# Reshaping a minibinder's interface with a pyridoxamine 5'-phosphate oxidase family protein

The target, a pyridoxamine 5'-phosphate oxidase family protein from Chloroflexota: MTAGETAVSAGDRRVREALRRAMIARIATVTPGGWPLIMPLYFVVLDGHVYMNNAATSPTVKNIVAHPRALVVLQLREGEVVRVRGAARYLRDDDTRRRVVRATLPKYVLRPRALWFMLRNLRRVSMRGRYVGERPDTGMIEVTPDSYSVGPV

The starting minibinder, 66 residues long: MKKITATVTPDQFEPKWFNVLLEQGKDSGVIAVYAKSLKEAREKVRKALKTGKIKPNMSDLEQVEL

A model of the two together, with the target as the first chain:
Amino acid sequence: MTAGETAVSAGDRRVREALRRAMIARIATVTPGGWPLIMPLYFVVLDGHVYMNNAATSPTVKNIVAHPRALVVLQLREGEVVRVRGAARYLRDDDTRRRVVRATLPKYVLRPRALWFMLRNLRRVSMRGRYVGERPDTGMIEVTPDSYSVGPV
Amino acid sequence: MKKITATVTPDQFEPKWFNVLLEQGKDSGVIAVYAKSLKEAREKVRKALKTGKIKPNMSDLEQVEL
């Protein structure tokens, strides 16, 4: 537990705010014998689980397969974060993929700023595929939270 | 110990966040740094590497705050 960190429940207002408003999940995974790996990923929350798209060959997914725990850091406000700890697994089933895509659109594609960016760049075809995880080589990292804390970065 | 290279890049979505690619021979890693500026982010990384605050085989998921 990091200095200044305070354990809180899933129902804590700050936890719910961070899960709703943060744009980037910073996911830390265990790399035995190697350098730390903390990757910034887009994410969505479905039924209390945190989902992040990633390629099956990524170092993050390799780490999760070997050690199925993750820490997800979400910005709450300037200088303050929510840390979510839980079990991690990698999913590639079509049902989960469709649910994650459906949640991703309102968060990242249909927001006014995201929509404005897309309208200005309509000829850029690959951005939607990368953004919403429709590529066949991409699956979903699922983190199932078992503890939460709030503290300074 | 092989030379360590750190490449610090501003996060494109969240202000004051920086992504740091760490490279040492064939080994690499990525960390996150919170800082007021790119200059401060680089200094934090340099200091953390010099003092051993960031190192290979760090135990568990906890991060050293930078």

The site lies mostly on the target's β-strands. Binder Val30, in strand 3, forms backbone hydrogen bonds with target Pro36 and Ile38, and several binder side chains gather around target Trp35. Binder Asp11 and Glu14 form salt bridges with target Arg26, against which binder Trp17 also rests. Binder Leu61 occupies a largely nonpolar patch that includes target Ala28, Val30 and Leu71.

Nothing here is measured: every structure and every effect on binding is a computed prediction. Each variant is compared with the incumbent, the best design so far.

## The acidic loop and strand 3

D11Q is predicted to bind far worse than the starting design. Binder Asp11 forms a salt bridge with target Arg26, whereas glutamine offers it an uncharged hydrogen bond and leans against target Pro40. Binder Phe13 and Glu14 also lose their packing against target Ile24. The charge pair probably helps hold this whole loop in place.

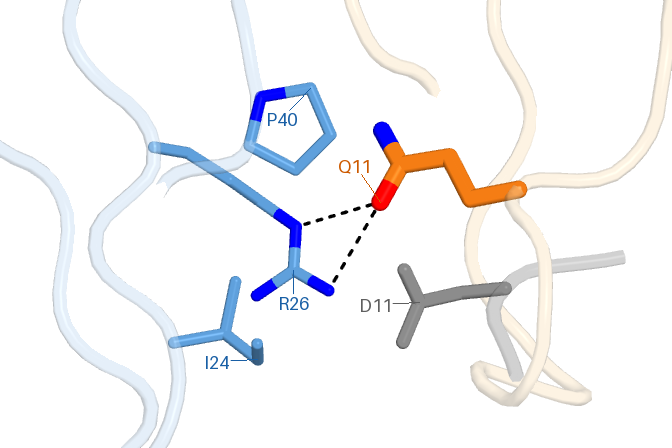
D11Q beside target Ile24, Arg26 and Pro40, with the old side chain in gray, the new one in orange and target residues in blue. Throughout, dashed lines are the polar contacts of just the one model drawn; the discussion ignores those that don't recur across predictions.

S28W is a much poorer predicted binder. Binder Ser28 only grazes target Trp35, and the tryptophan finds no stable partner. The binder shifts, and its Val30 loses the backbone hydrogen bond to target Pro36 and the contact with Leu37. The large ring may be incompatible with the original strand pairing.

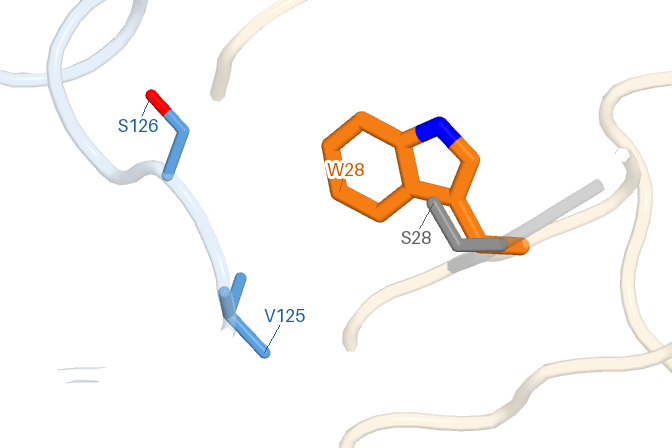
S28W with target Val125 and Ser126, the old binder superimposed on the new pose.

I31M is predicted to be strongly deleterious. Binder Ile31 lightly touches target Pro36 and Ile38, and methionine is similarly marginal beside Ile38 and Pro40. Yet the pose moves, again breaking the bond between binder Val30 and target Pro36. A branched side chain may support this strand better than flexible methionine does.

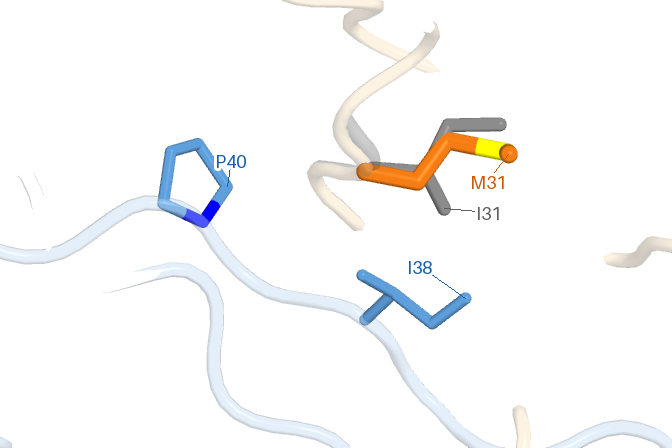
I31M with target Ile38 and Pro40, the old binder superimposed on the new pose.

## The binder's C-terminal tail

E62K is predicted to bind better and becomes the incumbent. Binder Glu62 sits at the fringe of target Met1, Thr2 and Arg85, and lysine stays only loosely near Met1 and Arg85. Elsewhere, binder Phe13 gains contact with target Phe117. The local contacts explain little, though removing a negative charge may improve the broader electrostatics.

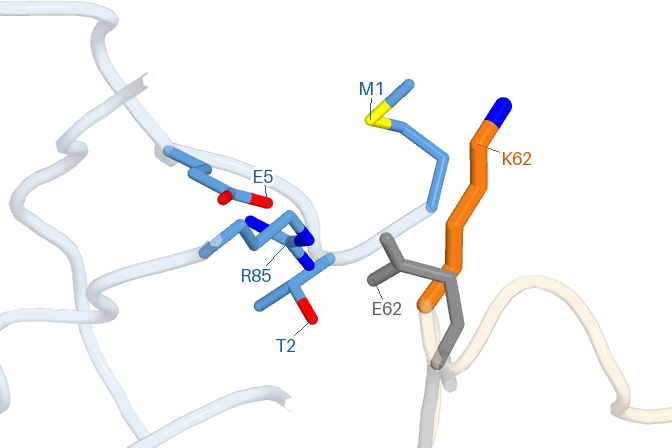
E62K with target Met1, Thr2, Glu5 and Arg85.

Adding E65L gives a better predicted binder, making E62K/E65L the incumbent. Binder Glu65 forms a salt bridge with target Arg83; leucine gives this up to nestle against target Val73 and Val153. Covering these valines plausibly pays more than an ion pair that must compete with water.

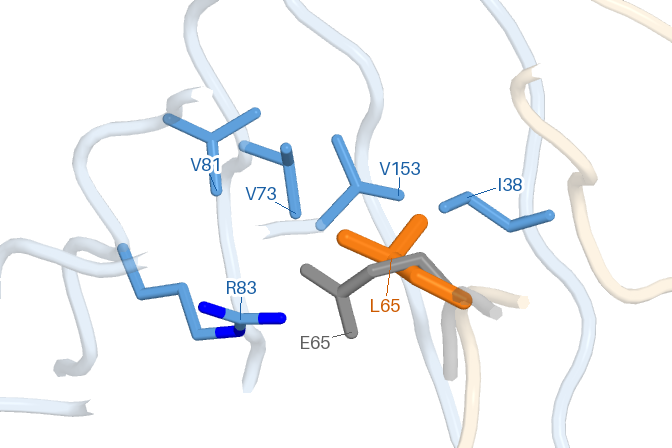
E65L with target Ile38, Val73, Val81, Arg83 and Val153.

L66R is predicted to bind worse than E62K/E65L. Binder Leu66 only brushes target Val153, while arginine lies against both Pro152 and Val153. However, binder Val30 and Ala32 lose their packing with target Ile38, suggesting that the extra contact at the tip comes at the central strand's expense.

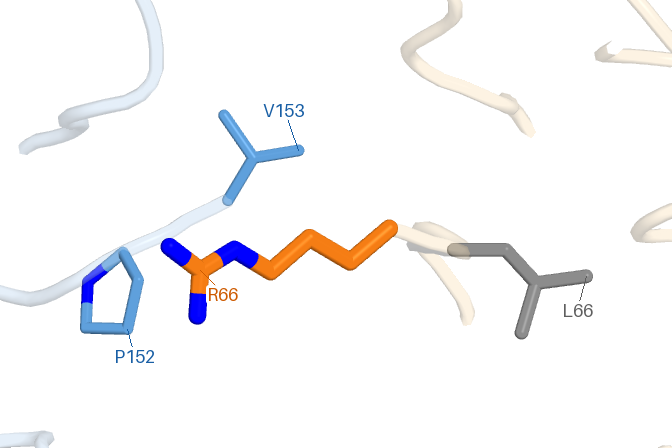
L66R with target Pro152 and Val153.

## The loop beside target Gly34 and Trp35

S59F is predicted to be neutral and is not kept. Binder Ser59 sits against target Gly34 and shares a backbone hydrogen bond with it. Phenylalanine loses both interactions and only skims target Val30 and His67. A new hydrogen bond from the backbone of binder Asp60 to target Arg85 may compensate.

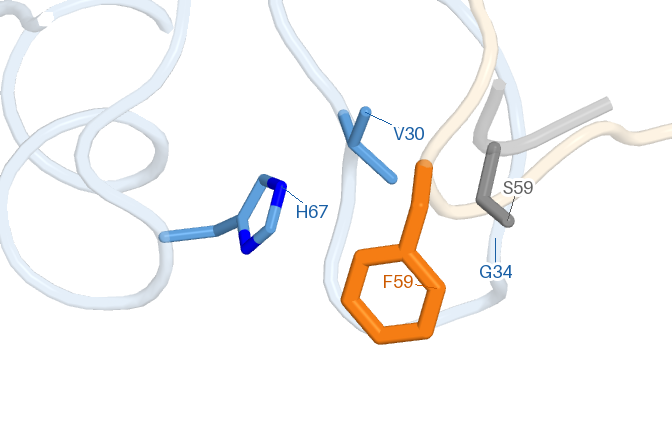
S59F with target Val30, Gly34 and His67.

P56K is predicted to bind about as well as the incumbent, which stays. Both proline and lysine at this binder position rest against target Trp35. Lysine's methylene groups can apparently stand in for the proline ring.

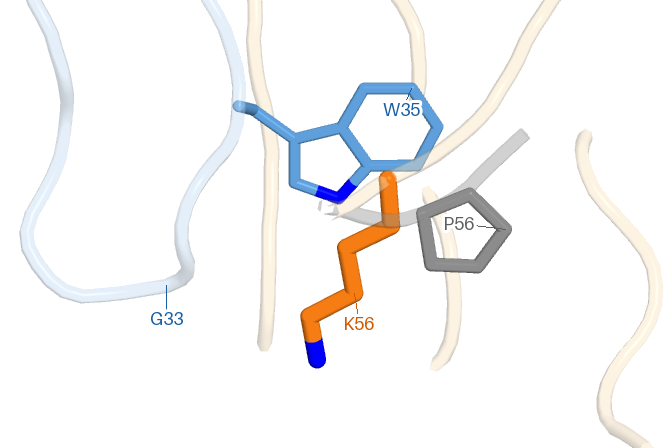
P56K with target Gly33 and Trp35.

M58K leaves predicted binding essentially unchanged. Lysine loses the packing of binder Met58 against target Trp35 and Pro36 but keeps the backbone hydrogen bond to Gly34. Binder Asn57 gains its own backbone bond to that glycine, so the loop seems able to adjust.

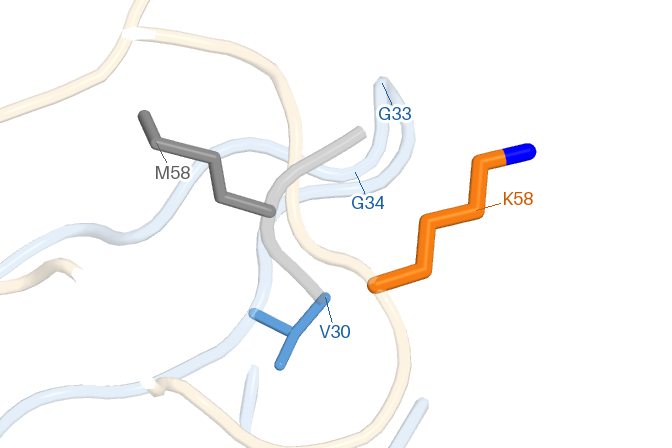
M58K with target Val30, Gly33 and Gly34, the old binder superimposed on the new pose.

## Strand 3 and the adjoining tail

I31L is neither a better nor a poorer predicted binder. Leucine meets target Pro36 more fully than binder Ile31 does, and the strand's backbone bonds survive. Although I31M arises in a different background, the contrast fits a preference for branched aliphatic side chains here.

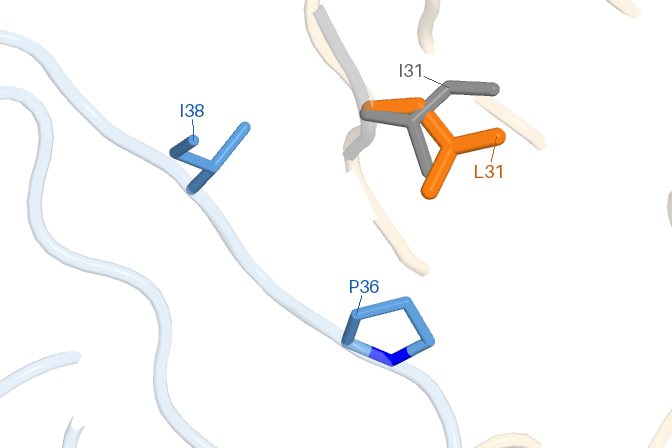
I31L with target Pro36 and Ile38.

The substitution S28E is predicted to be neutral. Like binder Ser28, glutamate makes only glancing contact with target Thr31 and Trp35. This position appears to accept a flexible polar side chain much more readily than a bulky ring.

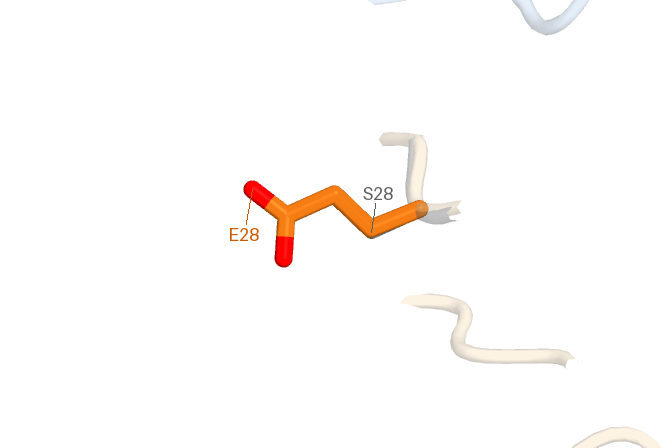
S28E, with no target residue near enough to be drawn.

L65P is a poorer predicted binder, so Leu65 stays. Proline still reaches target Val73 and Val153, but binder Val30 loses its packing with target Ile38, as does binder Val64 with target Ala28. Proline's constrained backbone may keep the tail from settling as it does with leucine.

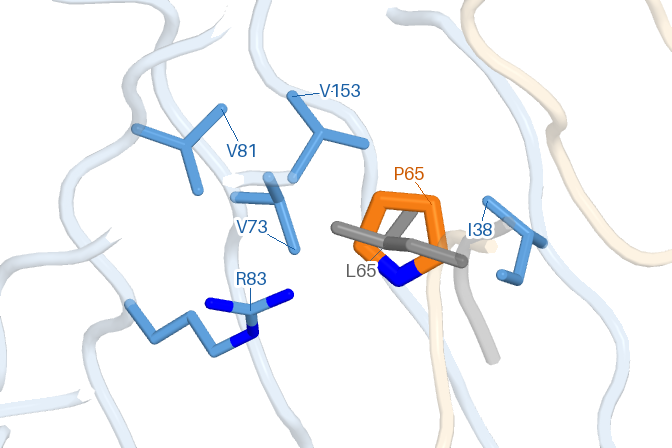
L65P with target Ile38, Val73, Val81, Arg83 and Val153.

## Around target Ile24, Ile38 and Pro40

F13D is predicted to bind about the same as the incumbent, still E62K/E65L. Binder Phe13 lies against target Ile24, Pro40 and Tyr42, whereas aspartate forms a salt bridge with target Arg128. The new charge pair seems to offset the lost hydrophobic contact.

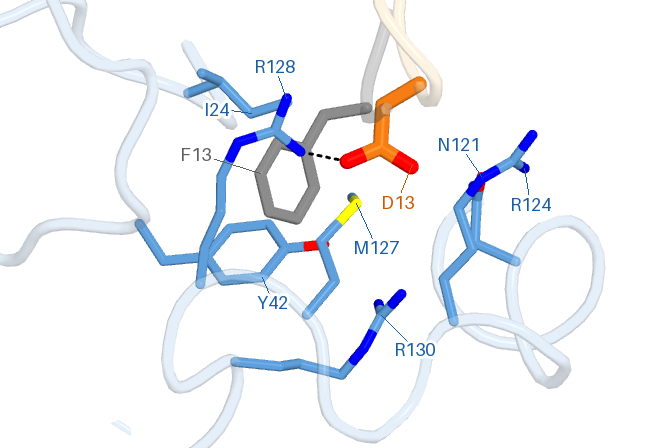
F13D with target Ile24, Tyr42, Asn121, Arg124, Met127, Arg128 and Arg130.

V30P is predicted to bind far worse. Proline retains contact with target Leu37, but loses binder Val30's packing with target Ile38 and its backbone hydrogen bonds to Pro36 and Ile38. Proline has no amide hydrogen to donate and fits poorly in a paired strand, which likely explains the damage.

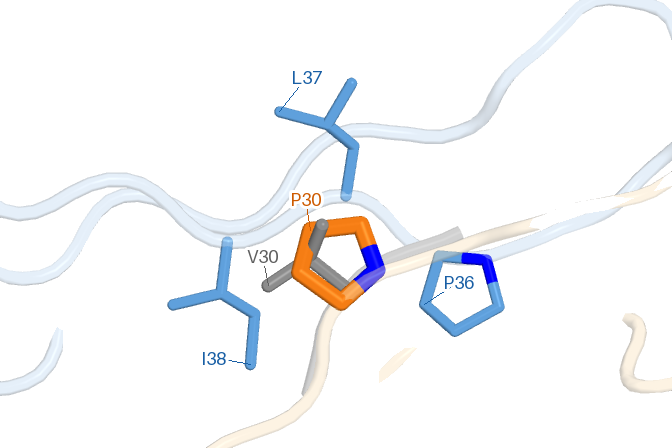
V30P with target Pro36, Leu37 and Ile38.

For F13L, the predicted effect is neutral. Leucine preserves binder Phe13's contacts with target Ile24 and Pro40 but not with Tyr42. Together with F13D, this suggests that the aromatic ring is dispensable.

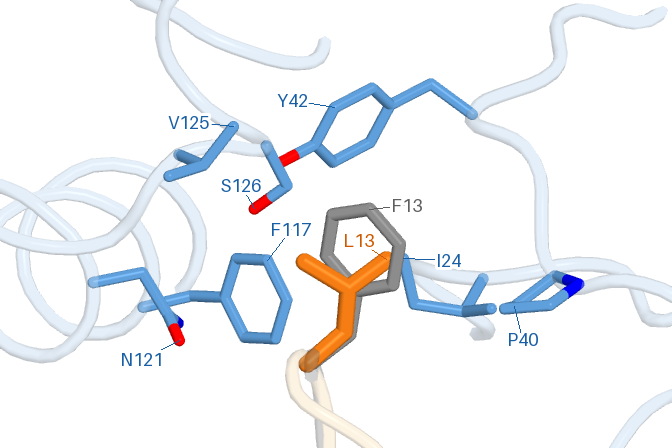
F13L with target Ile24, Pro40, Tyr42, Phe117, Asn121, Val125 and Ser126.

## The rim at target Glu78

K16L is predicted to bind no better or worse than the incumbent. Binder Lys16 lies along target Glu78 and forms a salt bridge with it, while leucine hardly reaches it. This ion pair apparently contributes little overall.

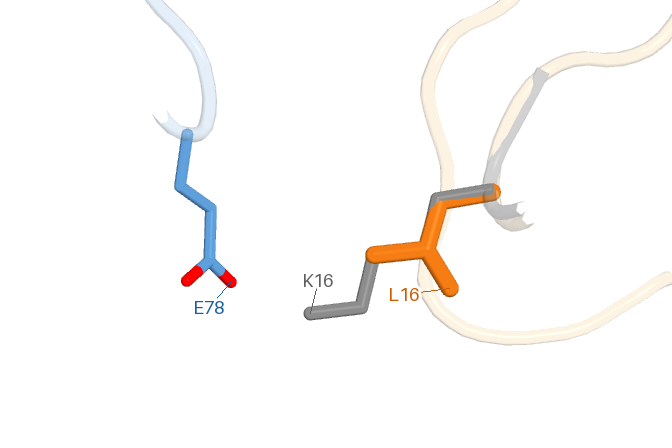
K16L with target Glu78.

Y34R is predicted to be neutral. Binder Tyr34 hydrogen-bonds to target Gln75 and Glu78 and touches Gly79 and Val153. Arginine keeps the Gln75 bond and the Val153 contact, and forms a salt bridge with Glu78 as binder Lys16 loses its own. One charge partner seems simply to replace another.

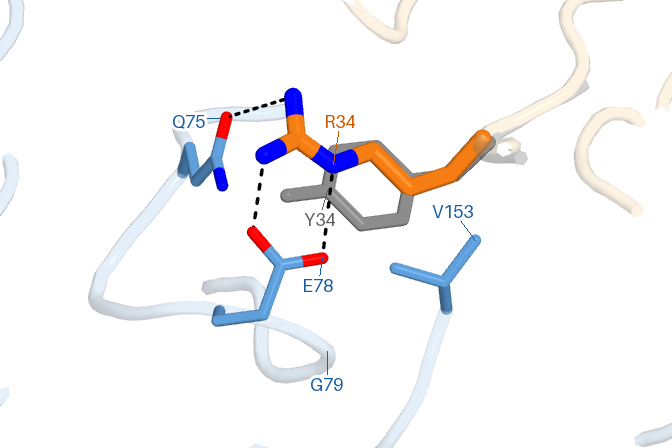
Y34R with target Gln75, Glu78, Gly79 and Val153.

## The whole interface

The best design is E62K/E65L, a far better predicted binder than the starting design, with a confidently modelled interface.

Its sequence: MKKITATVTPDQFEPKWFNVLLEQGKDSGVIAVYAKSLKEAREKVRKALKTGKIKPNMSDLKQVLL

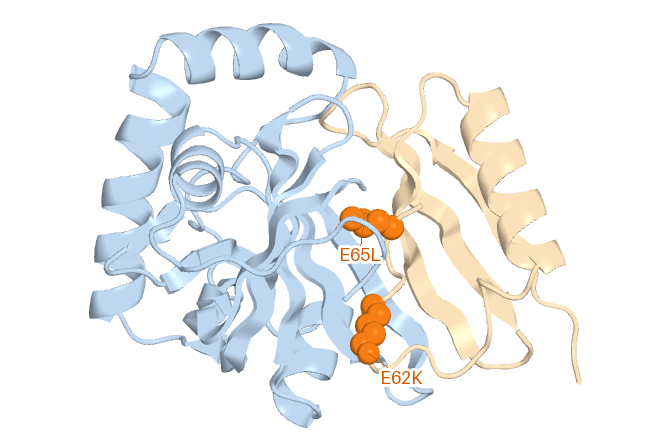
The final complex, with the target in pale blue, the binder in pale orange and the E62K/E65L side chains as orange spheres.

The predictions favor a binder whose residue 30 pairs its backbone with target Pro36 and Ile38, as valine does, with isoleucine or leucine at 31. They favor aspartate at binder position 11 opposite target Arg26, leucine at 65 against target Val73 and Val153, and, for less clear reasons, lysine over glutamate at 62. Binder Trp17 and Leu61 also make broad modelled contacts, though no variant tests them.

Binder positions 13, 16, 34, 56, 58 and 59 each tolerate the substitutions tried, without predicted gain. The predictions argue against glutamine at 11, tryptophan at 28, methionine at 31, proline at 30 or 65, and arginine at 66. All but the first loosen binder Val30's modelled hold on target Pro36 to Ile38, so a new contact is best judged by whether it leaves that strand's bonding and packing intact.